# Changes to a minibinder against a tail assembly chaperone

The target is a tail assembly chaperone from Alphaproteobacteria.

Target sequence: MDLKTFRTDNEKEQDGTWVDLGDGVSRLKIARMNNPRYREAQQRKLQRYKMAARSKVVPDDVWEGILNELIAETILVDWEGITMDGEPYPYSIDHAKQALTDLKDFREMVIGFADDIANFKAEMDQATEKNSVRP

Starting binder sequence: MTEYERRKRELERRLDEEDDRILAEYLRKLIEAGGRDYDEILREMYRALVRNYERFERAVKRLN

A model of the two together, with the target as the first chain:
């Protein structure tokens, strides 16, 4: 195994890369799980747990809210060709947060893309993709 | 600064130190999980923080 296969594109990891959803029209722009912006935001938001623990606030919606905010702010940074109830659903952080909150399977799919190194590789994606699609 | 205030500040320092250790442990777990089991890991972290704060509260009460 050549260790070069573990090289990634720093810009894709931090700013995101387009991932096609396979329907020919829809794609998501996904930054890497644990990218620097995600880690900085995660650290900042974890301070809320210290405050909640000291006030003994019941936490359920806080837990889901924190993850969904992190993903919407630092991982799912754009989309194209997405609809909701048959209507165009343009990207915004609020729309991303709503979708991640309401649609568990969508959230898990987004996390899976963000955790897949193949989406962030520097040069191998182009060669592998062309070889895969020939009839 | 009174003796009570000095001892309470020491307990506050210990509370913050243990909270930071808890946050560091669970931050590592969150990174390793890669977004999976996030809700469960955060609930466990919250419970650990609550237990630490309750220990702090009991210790402060003993100063009186």
């Amino acid at each position: 195994m050549d260790l070069k296969t573990f090289r990634t594109d720093n810009e894709k990891e931090q700013d995101g890369t387009w991932v096609d959803l396979g329907d020919g029209v829809s794609r998501l722009k996904i930054a890497r799980m644990n990218n620097p912006r995600y880690r900085e935001a995660q650290q900042r938001k974890l301070q809320r747990y210290k405050m909640a623990a000291r006030s003994k606030v019941v936490p359920d919606d806080v837990w889901e809210g924190i993850l969904n905010e992190l993903i919407a702010e630092t991982i799912l940074v754009d989309w194209e060709g997405i609809t909701m109830d048959g209507e165009p659903y343009p990207y915004s952080i609020d729309h991303a947060k709503q979708a991640l909150t309401d649609l568990k399977d969508f959230r898990e799919m987004v996390i899976g893309f963000a955790d897949d190194i193949a989406n962030f590789k520097a040069e191998m994606d182009q060669a592998t993709e062309k070889n895969s699609v020939r009839p | 600064m009174t003796e009570y205030e000095r001892r309470k500040r020491e307990l506050e320092r210990r509370l913050d130190e243990e909270d930071d250790r808890i946050l560091a442990e669970y931050l590592r777990k969150l990174i390793e999980a890669g977004g999976r089991d996030y809700d469960e890991i955060l609930r466990e972290m919250y419970r650990a923080l609550v237990r630490n704060y309750e220990r702090f509260e009991r210790a402060v009460k003993r100063l009186n």

Every structure here is a computed model of the binder with its target, and every binding outcome is a prediction, not a measurement.

## Variant 1: L49V

Binder L49, on helix 2, rests against target Y49 and A53. L49V substitutes a shorter side chain that branches close to the backbone.

Computed binding goes down sharply, so the starting design remains the parent sequence. The model cannot place the variant reliably, leaving its contacts unknown. Valine may fall short of the surface that leucine reaches, and it is also less suited to a helix.

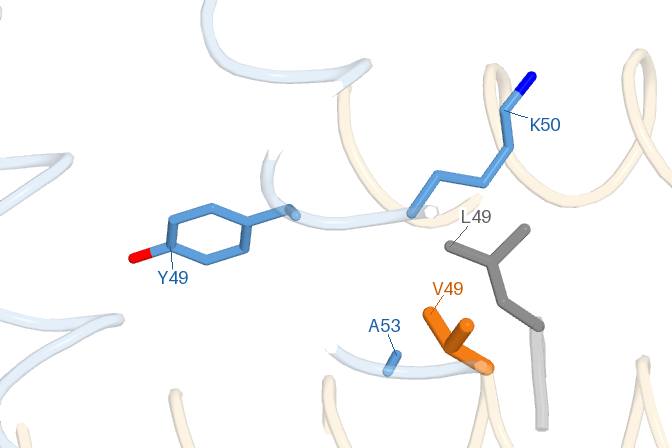
Binder change L49V beside target Y49, K50 and A53, with the old side chain gray, the new one orange and target residues blue, as in all close-ups. Throughout, dashed lines are the polar contacts of just the one model drawn; the text counts only contacts that most of the models share.

## Variant 2: L42F and L49A

Two leucines on binder helix 2 change together. L42 touches target Y49 and W63, while L49 touches target Y49 and A53.

The result is a large predicted loss, and neither change is kept. No dependable binding arrangement emerges. Shortening position 49 may again remove useful packing, though the bulkier F42 could also crowd the target's aromatic rings.

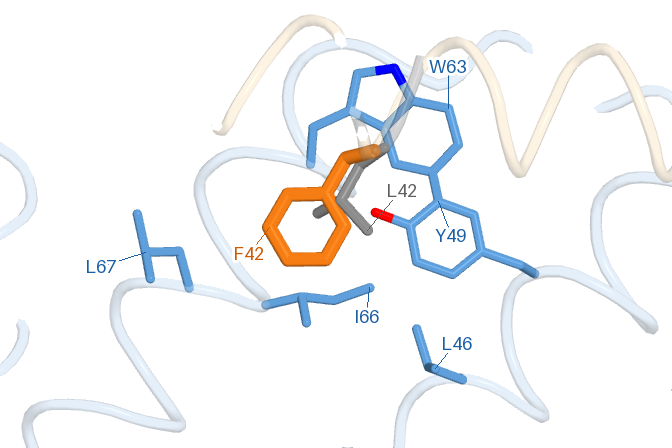
L42F among target L46, Y49, W63, I66 and L67, with the variant overlaid on the parent's pose.

## Variant 3: M45A and E57M

On binder helix 2, M45 lies against target L46 and Y49, and E57 forms a salt bridge with target K56. The changes trim the first side chain and neutralize the second.

The variant underperforms in silico and is dropped. Its placement on the target is uncertain. Lost hydrophobic packing, a lost charge pair or both could be responsible.

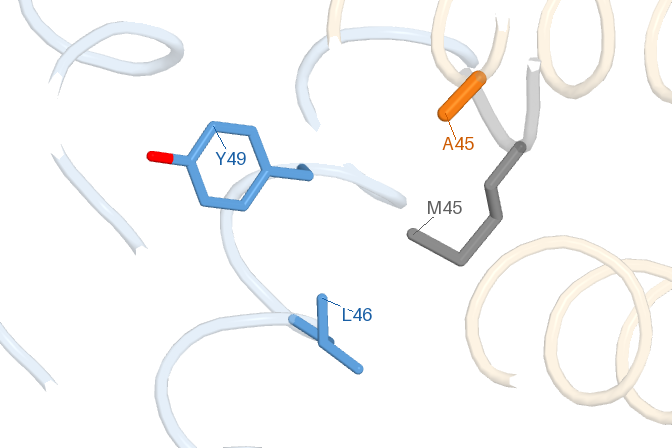
M45A next to target L46 and Y49.

## Variant 4: D19N and D20H

These neighboring acids sit on binder helix 1. D19 touches target K50 and makes a salt bridge with target R54, while D20 makes one with K50.

Replacing both is predicted to diminish binding greatly, so the aspartates stay. The model gives no trustworthy contacts for the variant. Neither asparagine nor histidine supplies a negative charge, which suggests that this basic patch needs more than a polar partner.

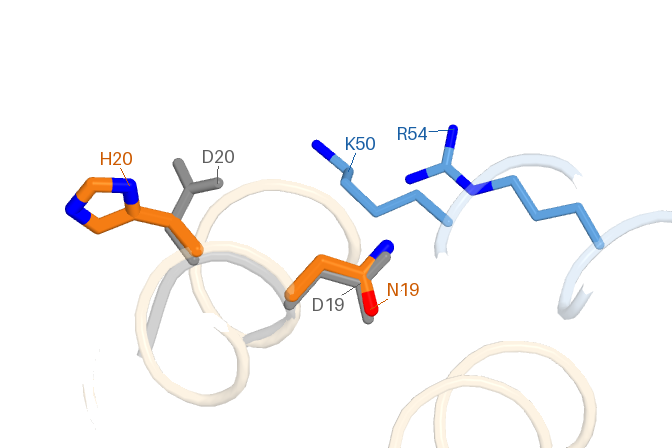
D19N and D20H near target K50 and R54, with the variant superimposed on the parent's pose.

## Variant 5: Y38M

Binder Y38, on helix 2, hydrogen-bonds to target Q42 and leans on target L67. Y38M exchanges its ring and hydroxyl for a flexible, nonpolar chain.

Computed binding goes down, and the parent sequence stands. M38 still meets L67 but makes no bond to Q42, and binder I31 loses its packing against target N34. Hydrophobic contact with L67 seems to be only part of what the tyrosine provides.

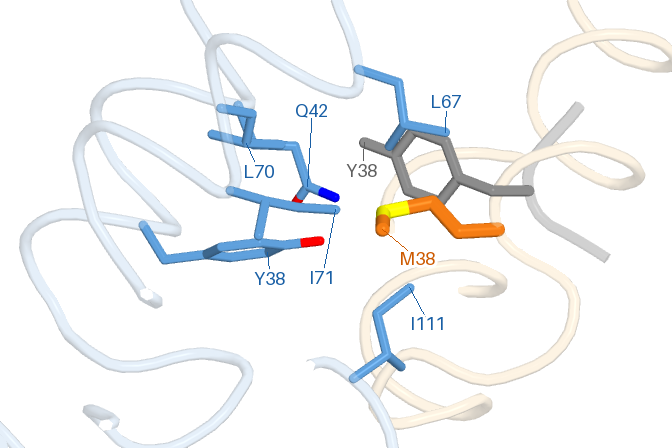
Binder change Y38M with the target's Y38, Q42, L67, L70, I71 and I111.

## Variant 6: I31R

Binder I31, on helix 1, touches target N34 and bonds to it through the backbone. I31R introduces a long, positively charged side chain.

This brings a predicted gain, and the variant becomes the parent sequence. R31 keeps both interactions with N34, lies against target R39, and hydrogen-bonds to the R39 backbone and to target Q42. The added bonds in this polar region probably outweigh the cost of bringing two arginines close together.

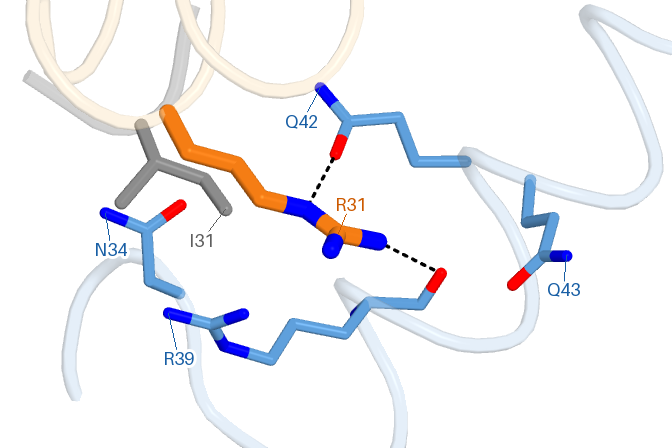
I31R alongside target N34, R39, Q42 and Q43.

## Variant 7: L23I and R31E

On binder helix 1, L23 contacts target L46 and K50, while R31 contacts target N34, R39 and Q42. L23I moves a branch point, and R31E reverses a charge.

The pair outperforms the parent sequence in silico, and both changes carry forward. E31 retains the N34 contacts and forms a salt bridge with R39, though arginine's hydrogen bonds to Q42 and the R39 backbone are gone. I23 adds target Q47 to its neighbors. Elsewhere, binder L30 now reaches target Q42, and binder L42 reaches target L46. Turning repulsion into attraction at R39 is a plausible cause, but it cannot be separated from the altered packing.

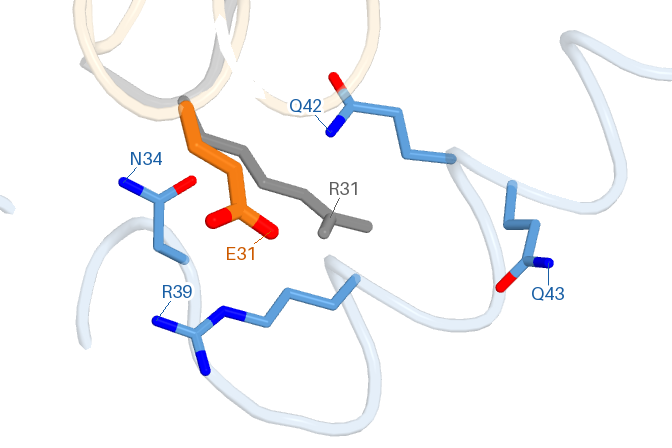
R31E with target N34, R39, Q42 and Q43.

## Variant 8: I23W and Y46F

Binder I23 lies against target L46, Q47 and K50. On helix 2, binder Y46 sits among target A52, A53, V58 and W63 and hydrogen-bonds to the backbone of target V57. The changes enlarge the first residue and remove the second's hydroxyl.

Computed binding is about level, and the parent sequence is retained. W23 keeps L46 and K50 but not Q47. F46 gives up the hydrogen bond, preserves the ring's packing and adds target P59. Binder L49 gains packing against K50 as binder D19 loses it, and binder L27 parts from target Q42 and L46. The hydroxyl at 46 may be dispensable, although opposing effects could be cancelling out.

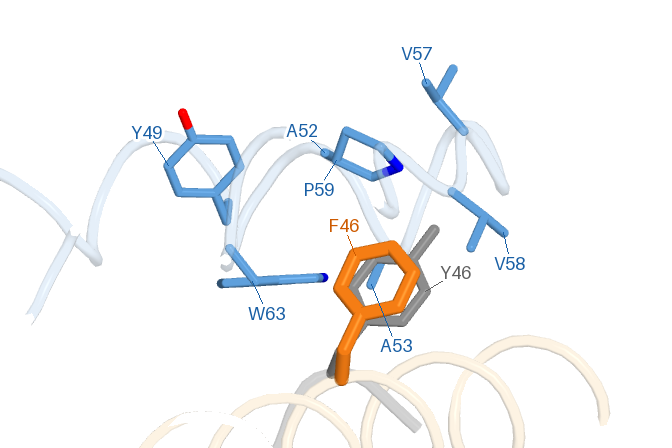
Y46F surrounded by target Y49, A52, A53, V57, V58, P59 and W63.

## Variant 9: L27F and Y38F

Binder L27, on helix 1, touches target Q42, Q43 and L46. Binder Y38 bonds to target Q42 and rests on target I66 and L67. Both become phenylalanine.

The variant underperforms by a wide margin in silico and is set aside. F27 meets different residues, target Y38 and L70, while F38 touches target G65 and L67 and cannot bond to Q42. Binder I23 and L42 also lose some packing. The new partners suggest that the binder has shifted, perhaps because of the bulk at 27, the missing hydroxyl at 38 or both.

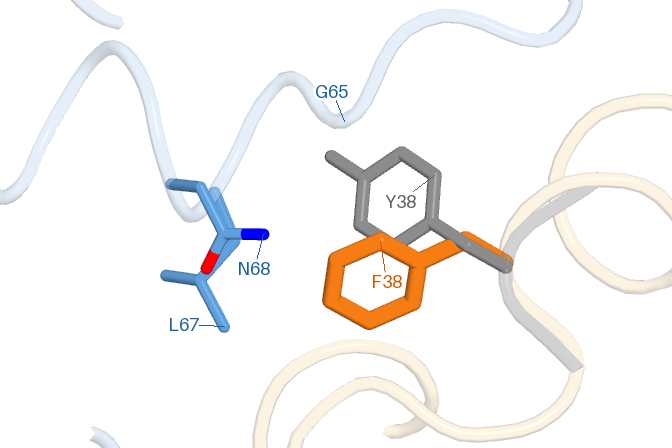
Binder change Y38F near target G65, L67 and N68, with the parent binder overlaid on the variant's pose.

## Variant 10: L27R and Y53F

L27R puts a charge where the binder's leucine meets target Q42, Q43 and L46. Y53F removes the hydroxyl from a ring on binder helix 2 that lies against target R54.

There is no clear predicted gain or loss, so neither change is adopted. R27 still touches L46 and hydrogen-bonds to Q43 and the backbone of target R39, but it also approaches R39's positive charge. F53 contacts R54 and target K56. Binder L42 trades target L46 for Y49, and binder I23 loses target Q47. The new bonds may roughly offset the repulsion and lost packing.

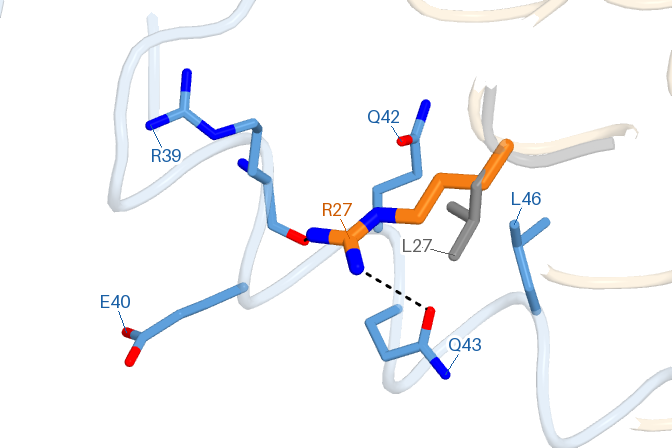
L27R beside target R39, E40, Q42, Q43 and L46.

## Variant 11: L27M and L30F

These leucines lie about a turn apart on binder helix 1. Both contact target Q42 and L46, and L27 also contacts target Q43.

Together the changes are predicted to boost binding, giving a new parent sequence. M27 and F30 touch the same residues as the leucines did. Binder Y53 gains target K56, while binder L42 gains target Y49 and loses target L46 and I66. These contacts do not readily explain the gain. A flexible methionine beside a broad ring may simply fit the same surface more closely.

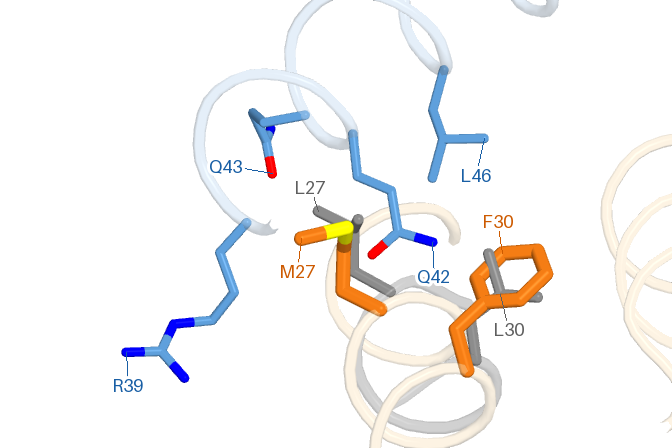
L27M and L30F with target R39, Q42, Q43 and L46.

## Variant 12: Y38E and Y46W

Binder Y38 bonds to target Q42 and touches target I66 and L67. In this parent, binder Y46 bonds to the backbone of target A52 and nestles among target A52, A53, V58 and W63. One tyrosine becomes an acid and the other a larger aromatic.

Computed binding falls steeply, and both tyrosines stay. E38 bonds to target Y38 instead of Q42 and keeps L67 but not I66. W46 has the same packing partners without the backbone bond. A charge beside the hydrophobic L67 is a likely liability, though the larger ring at 46 may contribute.

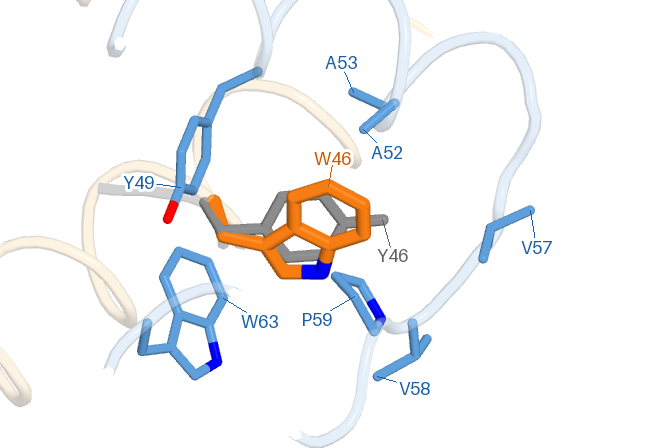
Y46W among target Y49, A52, A53, V57, V58, P59 and W63.

## Variant 13: E54L and E57P

Toward the end of binder helix 2, E54 only grazes target K56, whereas E57 forms a salt bridge with it. Both changes remove a negative charge.

A predicted loss follows, leaving the parent sequence in place. L54 remains at the fringe of K56, and P57 has no consistent target partner. A new salt bridge between binder D16 and target K50 apparently does not compensate. As in variant 3, losing the K56 charge pair may matter, and proline could also distort the helix.

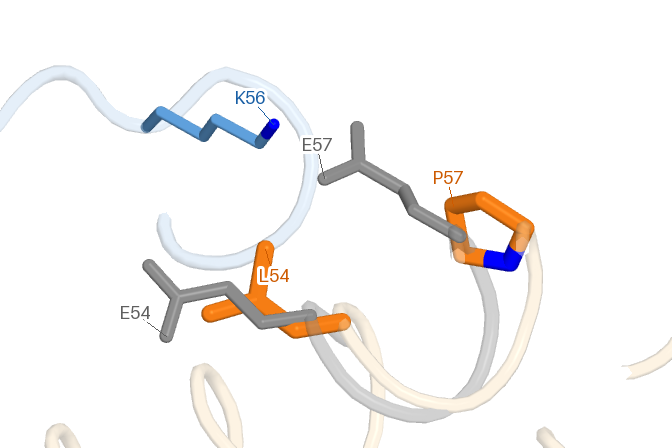
E54L and E57P shown with target K56.

## Variant 14: Y38Q

Binder Y38, which bonds to target Q42 and lies against target I66 and L67, now changes alone. Glutamine can form hydrogen bonds but has no ring.

The change is predicted to diminish binding substantially and is discarded. Q38 bonds to target Y38 and Q42 and touches target M33 and L67. Binder F30 and A33 make backbone bonds to target N34 in place of binder E31, which now presses against target R39. Binder I23 loses target L46. Since a bond to Q42 survives, the tyrosine's value probably also lies in the shape and hydrophobic surface of its ring.

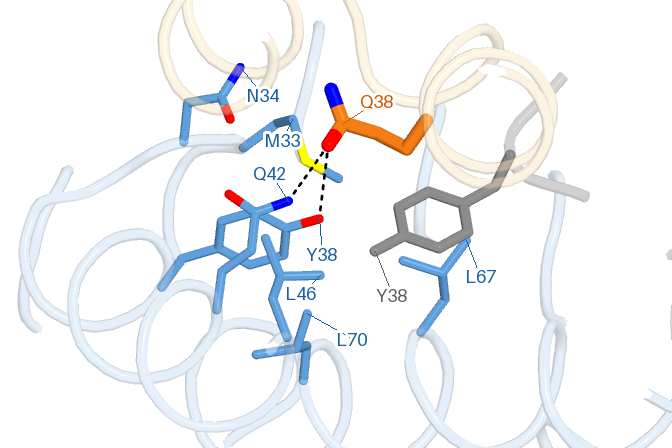
Binder change Y38Q with the target's M33, N34, Y38, Q42, L46, L67 and L70.

## Variant 15: F30Y and Y53S

Binder F30 rests on target Q42 and L46, and binder Y53 lies along target R54 and K56. The first gains a hydroxyl, while the second loses its ring.

The predicted loss is large, and the parent sequence holds. Y30 bonds to target Y38 but loses its former packing, and S53 scarcely reaches target A53 and R54. Binder M27 loses target Q43, and the hydrogen bonds from binder E31 to target N34 and from binder Y38 to target Q42 disappear. Either change could be responsible, since both give up aromatic packing.

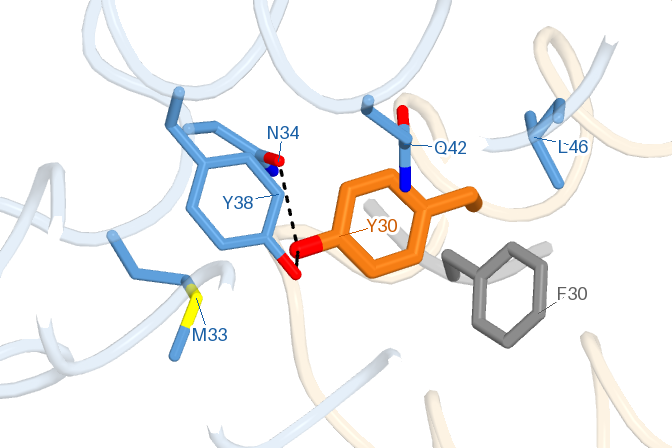
F30Y near target M33, N34, Y38, Q42 and L46.

## Variant 16: Y38W

Y38W places a larger ring system where the binder's tyrosine bonds to target Q42 and contacts target I66 and L67.

The variant underperforms in silico and is not carried forward. W38 keeps only L67. Binder M27 loses target L46, and binder E31 loses its backbone bond to target N34. An aromatic ring alone appears insufficient here, and tyrosine probably suits the site by combining the appropriate size with a well-placed hydroxyl.

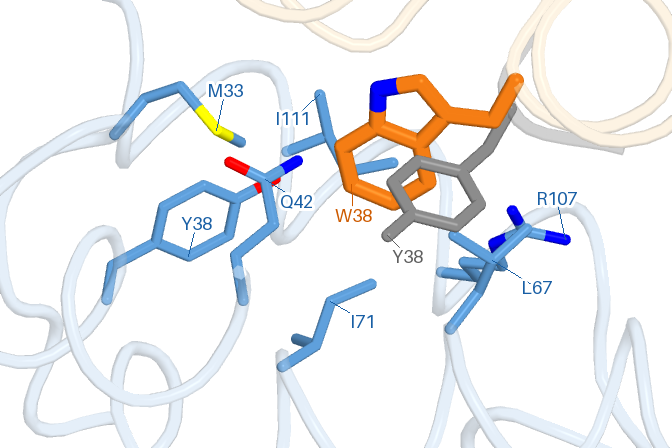
Binder change Y38W with the target's M33, Y38, Q42, L67, I71, R107 and I111.

## Final sequence

The best design overall is variant 11, which carries L23I, L27M, L30F and I31E relative to the start. It far outperforms the starting design in silico, and its interface is modeled with confidence.

Final binder sequence: MTEYERRKRELERRLDEEDDRIIAEYMRKFEEAGGRDYDEILREMYRALVRNYERFERAVKRLN

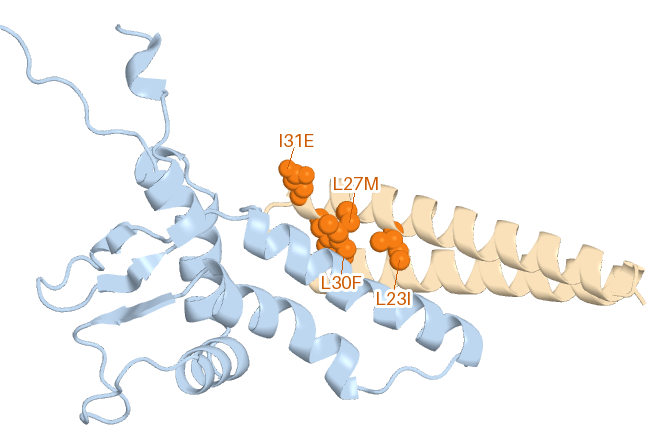
The whole final complex, with the target pale blue, the binder pale orange and the side chains that differ from the start as orange spheres.

## What the predictions favor for this target

The predictions favor a binder whose two helices present hydrophobic side chains to target L46, Y49, A53 and W63, with acids facing the surrounding basic residues. Binder D16, D19 and D20 pair with target K50 and R54, E57 pairs with target K56, and E31 pairs with target R39.

On binder helix 1, I23, M27 and F30 are the favored set for covering the target helix from Q42 to K50, although none is tested alone. On helix 2, binder L42, M45 and L49 gather around target Y49, with the clearest evidence for leucine at 49. Binder position 38 favors tyrosine, which joins hydrophobic packing to a hydrogen bond with target Q42. Methionine, glutamine and tryptophan each lower computed binding there. Binder positions 46 and 53 appear to suit aromatic rings, and phenylalanine is tolerated at each in the pairs tried.

The predictions argue against shortening binder L49, neutralizing D19 and D20 together, or replacing binder Y38. With less certainty, because each came with another change, they also disfavor small residues at 45 and 53 and removal of the acid at 57. New hydrogen bonds look most promising when they leave the existing packing intact.